# Substitutions in a nanobody designed against D-alanyl-D-alanine carboxypeptidase

The target is a bacterial D-alanyl-D-alanine carboxypeptidase.

Target sequence: MTLAQALQNSSAPPDILATQTLIELEFWNFSGEIQSGFLVAHRELETEIRAIFADVLVAQFPIFQMLPVSEFRWSDGVSMAQNNTSAFNYRRKVGKTALSYHATGRAIDINPRQNPYICGDLVLPPGAFYNSETPGTLTENGAVVRAFESRGWVWGGRWQQIQDFHHFEKPAG

Starting nanobody, numbered sequentially along the chain: QLQLVESGGGLVQAGGSMRLSCAASRNIRNYLMGWHRQAPGKQRELVAKIALSVTVYADSVKGRFTISRDNTKNTVYLQMNSLKVEDTAVYYCAADRPILGEEYWGQGTQVTVSS

This is the structural model for those sequences.
Amino acid sequence: MTLAQALQNSSAPPDILATQTLIELEFWNFSGEIQSGFLVAHRELETEIRAIFADVLVAQFPIFQMLPVSEFRWSDGVSMAQNNTSAFNYRRKVGKTALSYHATGRAIDINPRQNPYICGDLVLPPGAFYNSETPGTLTENGAVVRAFESRGWVWGGRWQQIQDFHHFEKPAG
Amino acid sequence: QLQLVESGGGLVQAGGSMRLSCAASRNIRNYLMGWHRQAPGKQRELVAKIALSVTVYADSVKGRFTISRDNTKNTVYLQMNSLKVEDTAVYYCAADRPILGEEYWGQGTQVTVSS
Repeated sequence: MTLAQALQNSSAPPDILATQTLIELEFWNFSGEIQSGFLVAHRELETEIRAIFADVLVAQFPIFQMLPVSEFRWSDGVSMAQNNTSAFNYRRKVGKTALSYHATGRAIDINPRQNPYICGDLVLPPGAFYNSETPGTLTENGAVVRAFESRGWVWGGRWQQIQDFHHFEKPAG
Repeated sequence: QLQLVESGGGLVQAGGSMRLSCAASRNIRNYLMGWHRQAPGKQRELVAKIALSVTVYADSVKGRFTISRDNTKNTVYLQMNSLKVEDTAVYYCAADRPILGEEYWGQGTQVTVSS
């Protein structure tokens, strides 16, 4: 897969697309196999993303799949429902007008079906359930959350008004 | 069920090089393979791990040691360069496939680095 293929049909401005890079990573799937996948993310984050996912691999944390959101026609809802681990998607935050950190390749979602977005009665993806005992679930004392947070990423699972358990973001500057 | 046999250890002068091998009894494609070491009176510590091509190293060996694998021979290697007396230990090969609850260890090979 090339970067051009991974970015096909994106509505993002050319200057945003020019900041993105394709990162091939290795992960444990839920069948106990080592599998390759792809993230599109901001080029300045590539080295730390590779280091984070090496820690995820060593921690033996399973990931369901890891594909560019272009494989889901840039639909966050479809990507999330298919339990896709993903990064770049030029879109607004859920229920808001501001751009998501995904829109600049500065956010990563991991296993949304194990790690839902929860806001009041709204759960995304629909039917997802957060259970800290289930494989592929992110927890505040877990090795994956430590791998991200030790490098200055913010985990949405710590938020108070909403919990976005799948979401990690690295704000600029 | 998976047997791991280390070889290539021995005595080496400080500053020298040595290559360890770990032969597996069957296909290792879906195992996170690794080397650990245990010096006398110390706990076993990670040296290096390798997935398909992704590698992880302990800080104490970065730039000096290289882990590699040859899946056609079901073998993992540890190339050790610029050896120090502190690298003296028994080196163990390990294979992990954690979601299936599989963890295998070799019997170890002694590496002794003399000044």

All structures here are models, and their implied effects on binding are predictions that no experiment has tested.

## 1. Val54 to Asn

Changing the nanobody's Val54 to Asn, in CDR2, gives a mutant that ranks far lower than the starting design. The valine lies against target Glu26 and hydrogen-bonds to it through its own backbone. With asparagine, the nanobody cannot be placed reliably, so there are no new contacts to compare. The two side chains are similar in size, which suggests that added polarity or the loss of valine's branched shape is responsible. The starting design remains the running best.

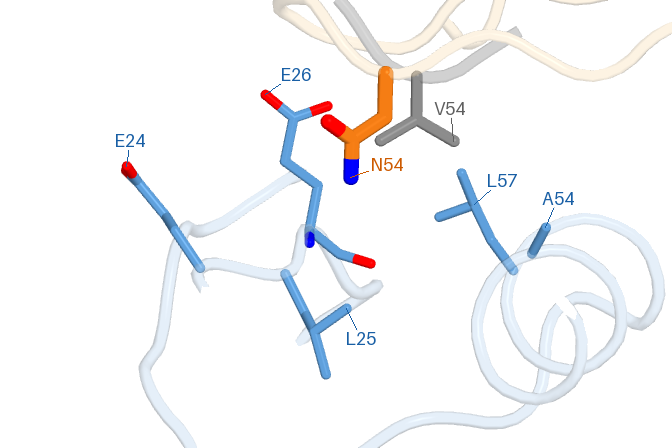
Val54 to Asn, with the old side chain in gray, the new one in orange, and target residues including Glu26, Ala54 and Leu57 in blue. Only one of the repeated predictions is pictured each time, with dashes for its possible hydrogen bonds; the text follows the consensus of the predictions, so the two can differ.

## 2. Tyr31 to Val

The CDR1 substitution Tyr31 to Val underperforms in silico. Tyrosine only grazes target Trp28 and Ile34, and valine keeps just the faint contact with Ile34. Meanwhile, nanobody Arg97 in CDR3 loses both its packing and its hydrogen bond with target Gly32. The aromatic ring may therefore matter as a support for the neighboring loop, and it is retained.

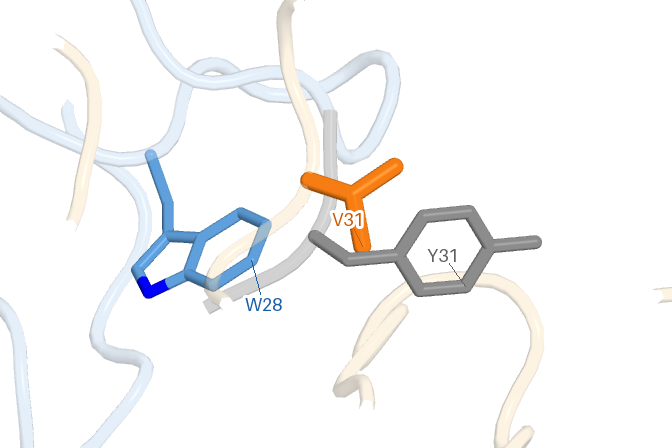
Tyr31 to Val, shown with target Trp28.

## 3. Asn30 to His

With Asn30 to His in CDR1, the mutant ranks about level with the running best. Histidine does what asparagine does, resting against target Glu33 and hydrogen-bonding to the backbone of target Ile34. Either polar side chain seems able to fill this role. Nanobody Val56 loses contact with target Val58 at little apparent cost, and the substitution is not carried forward.

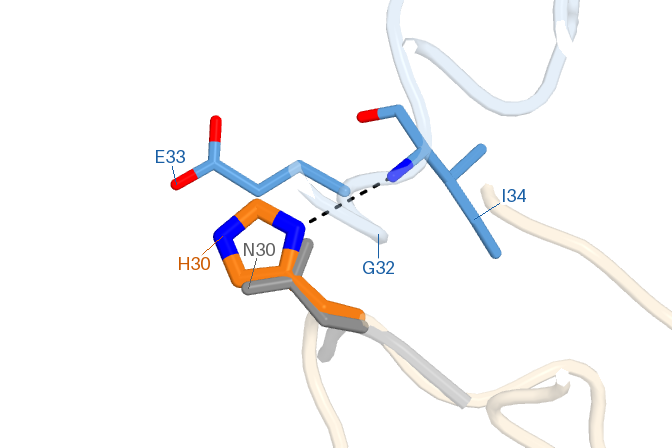
Asn30 to His beside target Gly32, Glu33 and Ile34.

## 4. Leu52 to Asn

Leu52 to Asn, in CDR2, comes out far behind in the prediction. Leucine lies against target Glu26 and Ile34, with a hydrogen bond from its backbone to Glu26. Asparagine also hydrogen-bonds to Glu26 but supplies none of the packing. Other loops are affected too: nanobody Arg29 loses its bond to the backbone of target Ile34, and Arg97 no longer rests against target Gly32. Accommodating a polar amide here may shift the nanobody unfavorably. The running best is unchanged.

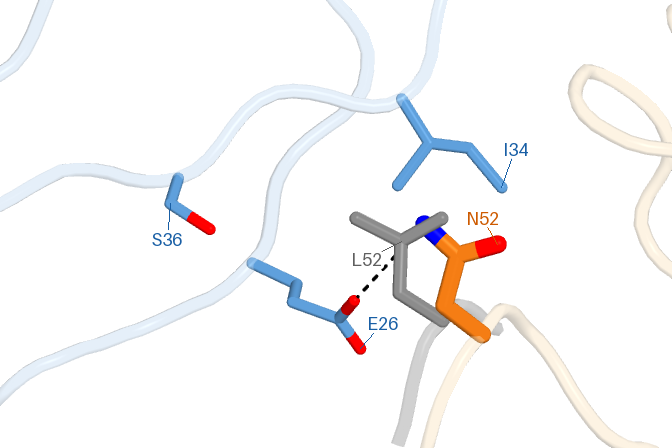
Leu52 to Asn near target Glu26, Ile34 and Ser36.

## 5. Ile99 to Leu

The ranking hardly moves when CDR3 takes the substitution Ile99 to Leu. Both isomers contact target Phe30 and Gly32, and leucine also reaches target Pro62, while nanobody Arg97 loses its packing against that same glycine. The gain and loss plausibly offset each other in this exchange of similar hydrophobic groups. Isoleucine stays.

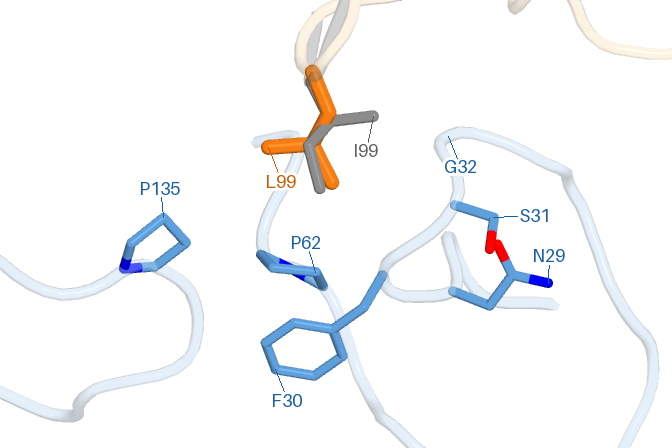
Ile99 to Leu with target residues including Phe30, Gly32 and Pro62.

## 6. Leu52 to Gly

Leu52 to Gly outperforms the starting design in silico and becomes the running best. Without a side chain, position 52 only brushes target Glu26 and Ile34, and the backbone hydrogen bonds from nanobody positions 52 and 54 to Glu26 disappear. Nanobody Ala51 also leaves target Ile34, while nanobody Leu32 moves from target Trp28 to Gln60.

These changes are mostly losses and do not themselves explain the improvement. Glycine's small size and backbone freedom may let CDR2 settle more comfortably. Since asparagine and glycine both give up leucine's packing, with opposite outcomes, that packing is unlikely to be the deciding factor.

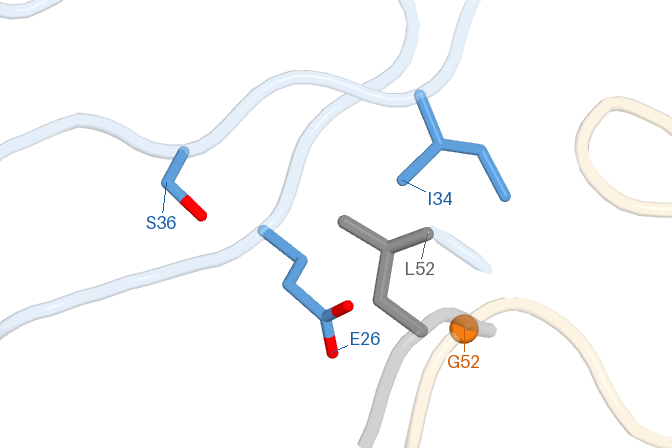
Leu52 to Gly near target Glu26, Ile34 and Ser36.

## 7. Ala51 to Arg

On the Gly52 background, Ala51 to Arg ranks far lower than the running best and is dropped. The methyl group of this CDR2 alanine sits against Leu57 in a target helix. The arginine mutant yields no dependable model of the complex. A likely reason is that a long, charged side chain finds neither room nor a compensating charge in this hydrophobic spot.

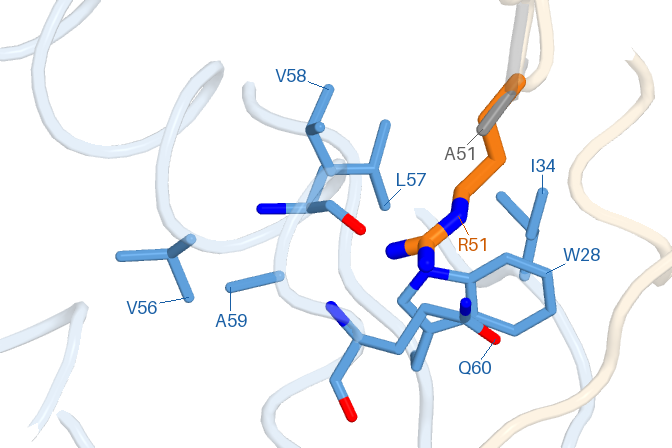
Ala51 to Arg, with the mutant laid onto the earlier design's pose, among target residues including Trp28, Ile34, Leu57 and Val58.

## 8. Ile99 to Tyr

Ile99 to Tyr comes out roughly even in the prediction. In the running best, isoleucine contacts target Gly32, whereas the larger ring lies against target Pro62 and Pro135. Nanobody Lys49 also loses contact with target Val58. Aromatic rings often pair well with proline, but here the new contacts seem only to replace the old ones, and Ile99 is kept.

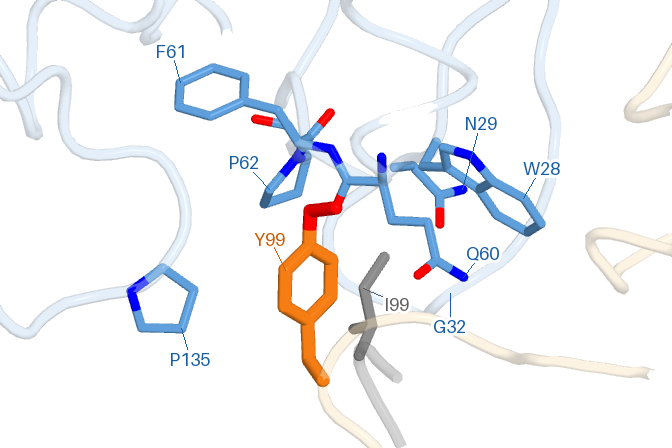
Ile99 to Tyr with target residues including Gly32, Pro62 and Pro135.

## 9. Leu32 to Lys

The mutant carrying Leu32 to Lys in CDR1 underperforms the running best in silico. Lysine preserves the contact with target Gln60, and nanobody Asp96 even gains a hydrogen bond to that glutamine, so the contacts do not account for the decline. One possibility is the cost of stripping water from a charged group near target Trp28 and Val58. Leucine remains.

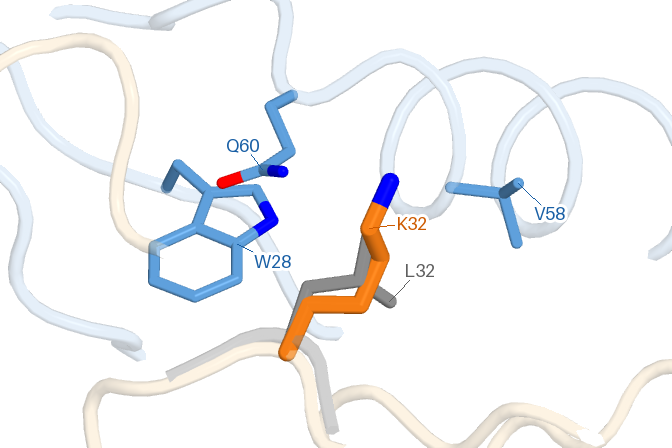
Leu32 to Lys beside target Trp28, Val58 and Gln60.

## 10. Val54 to Ile

Val54 to Ile leaves the ranking essentially unchanged. In the Gly52 background, nanobody Val54 rests against Ala54 and Leu57 of the target helix, and isoleucine touches the same pair. Both side chains are hydrophobic and branched at the beta carbon, and the extra carbon appears to add little. The running best keeps valine.

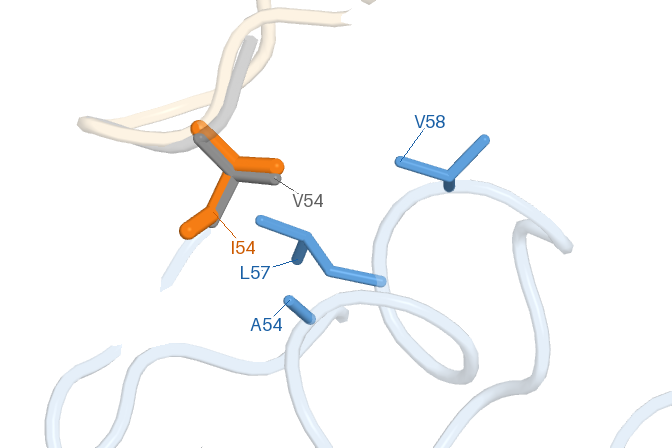
Val54 to Ile beside target Ala54, Leu57 and Val58.

## 11. Ala51 to Val

Ala51 to Val comes out ahead in the prediction and joins Gly52 in the running best. Where alanine reaches only target Leu57, valine also meets Trp28 and Val58, bridging a target strand and the helix. Nanobody Arg97 gains packing against target Trp28 and Gly32 as well. Taken with the arginine mutant, this suggests a hydrophobic hollow that alanine underfills and that suits a compact, uncharged side chain.

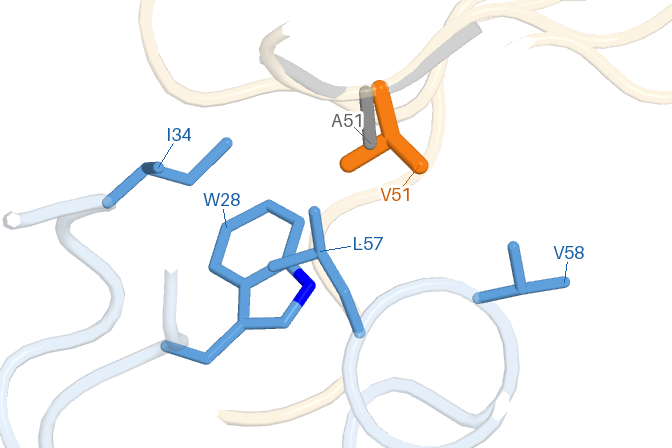
Ala51 to Val among target Trp28, Ile34, Leu57 and Val58.

## 12. Ser53 to Tyr

Changing Ser53 to Tyr in CDR2 produces a mutant that ranks lower. Serine hydrogen-bonds to target Glu26 through both its backbone and its hydroxyl. Tyrosine keeps only the backbone bond and lays its ring against target Glu26 and Leu57, while nanobody Val54 loses its own contact with Leu57. The ring seems to sacrifice a well-placed bond to the carboxylate and to crowd a neighbor. Serine is retained.

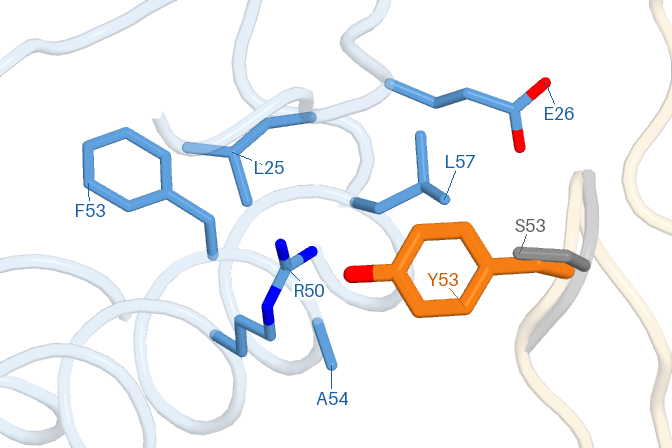
Ser53 to Tyr with target residues including Glu26, Phe53 and Leu57.

## 13. Val54 to Arg

The substitution Val54 to Arg comes out behind in the prediction and is set aside. Arginine still touches target Ala54 and Leu57, presumably through the hydrocarbon part of its side chain, but nanobody Arg97 loses contact with target Trp28. Although the backgrounds differ, the asparagine, isoleucine and arginine mutants together point to a preference for a branched, nonpolar residue here.

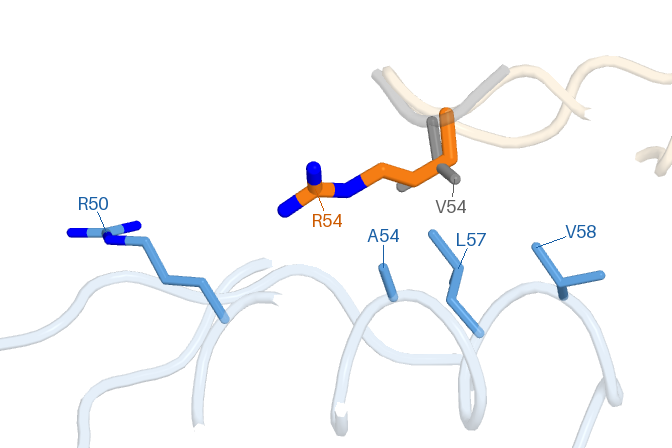
Val54 to Arg near target Arg50, Ala54, Leu57 and Val58.

## 14. Asn30 to His

Made this time alongside Val51 and Gly52, Asn30 to His again ranks on a par with the running best. Histidine preserves the contact with target Glu33 and the bond to the backbone of Ile34, and adds packing against Ile34. However, nanobody Arg97 stops packing against target Trp28 and Gly32, which may cancel any benefit. Asparagine stays in place.

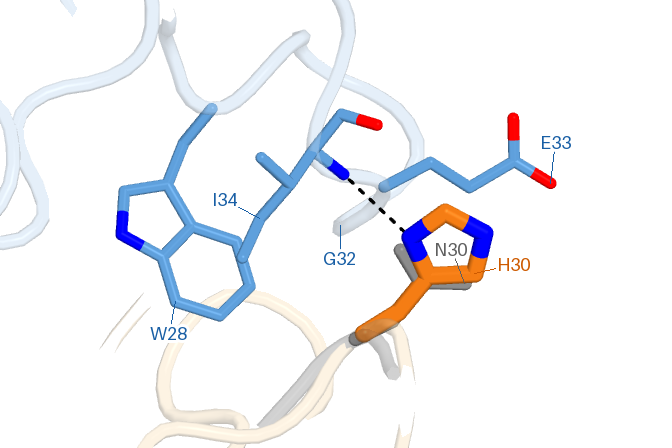
Asn30 to His with target Trp28, Gly32, Glu33 and Ile34.

## 15. Pro98 to Lys

With Pro98 to Lys in CDR3, the mutant ranks higher and becomes the running best. Both residues lie against target Gln60, but lysine adds a hydrogen bond to it through its backbone, and nanobody Asp96 gains one to the same glutamine. Proline has no amide hydrogen and restricts the shape of a loop. The benefit may therefore owe more to freeing the backbone than to adding a positive charge, though this mutant alone cannot separate the two.

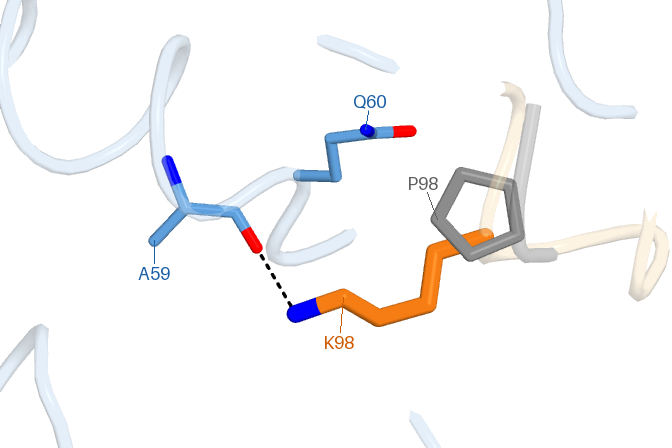
Pro98 to Lys beside target Ala59 and Gln60.

## 16. Arg97 to Pro

Arg97 to Pro, also in CDR3, underperforms in silico and is not adopted. Arginine lies against target Trp28 and Gly32 and hydrogen-bonds to the glycine's backbone. Proline exchanges all of this for a bond from its own backbone to target Gln60. Nanobody Asp96 and Lys98 lose their bonds to that glutamine, and Lys49 parts from target Val58. The decline probably reflects both the missing arginine side chain and a stiffer, rearranged loop.

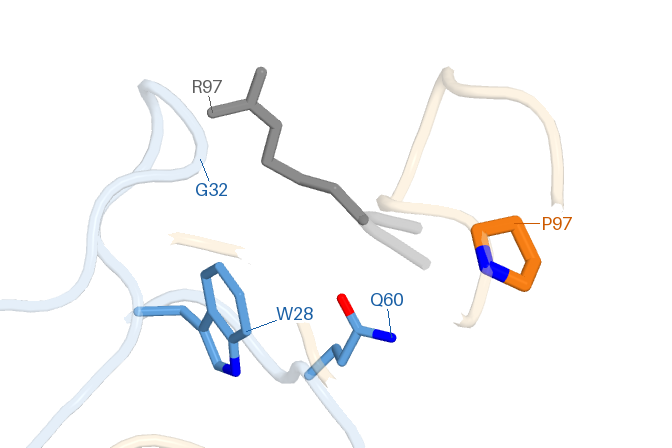
Arg97 to Pro with target Trp28, Gly32 and Gln60.

## The resulting design

The best design of the series carries Ala51 to Val, Leu52 to Gly and Pro98 to Lys. It ranks far higher than the starting design, and its interface is modeled with confidence.

Final sequence: QLQLVESGGGLVQAGGSMRLSCAASRNIRNYLMGWHRQAPGKQRELVAKIVGSVTVYADSVKGRFTISRDNTKNTVYLQMNSLKVEDTAVYYCAADRKILGEEYWGQGTQVTVSS

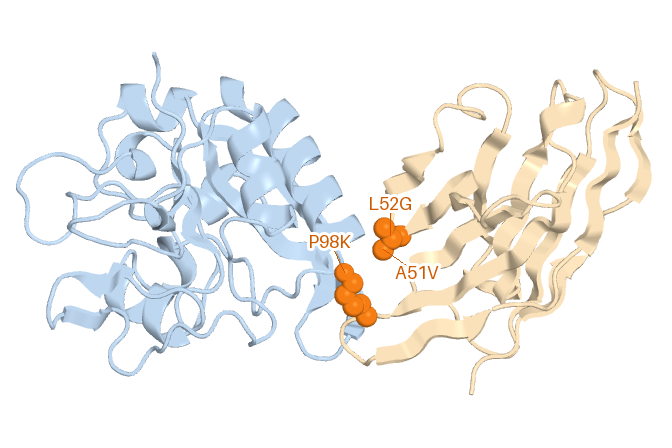
The whole final complex, with the target in pale blue, the nanobody in pale orange, and the side chains that differ from the start as orange spheres.

## What this target wants from a binder

The predictions favor compact hydrophobic side chains against the patch formed by target Trp28, Ala54, Leu57 and Val58. In the nanobody, that means valine at 51, valine or isoleucine at 54, and leucine at 32, which in the final model touches target Val58 and Gln60. Nanobody Lys49 also leans on Val58, although no mutant tests it. At position 52, glycine is preferred to leucine or asparagine despite making little contact.

Around this patch, the models favor well-placed hydrogen bonds. Nanobody Ser53 offers a small hydroxyl to target Glu26, and asparagine or histidine at nanobody position 30 engages the backbone of target Ile34. In CDR3, Arg97 reaches the backbone of target Gly32 while covering Trp28, and Asp96 and the backbone of Lys98 bond to target Gln60. Nanobody position 99 is more tolerant, accepting isoleucine, leucine or tyrosine about equally.

The predictions argue against long, positively charged side chains at nanobody positions 32, 51 and 54, asparagine at 52 or 54, a bulky ring at 53, and proline at 97 or 98. They also favor keeping the ring of Tyr31, which may support the interface while scarcely touching the target.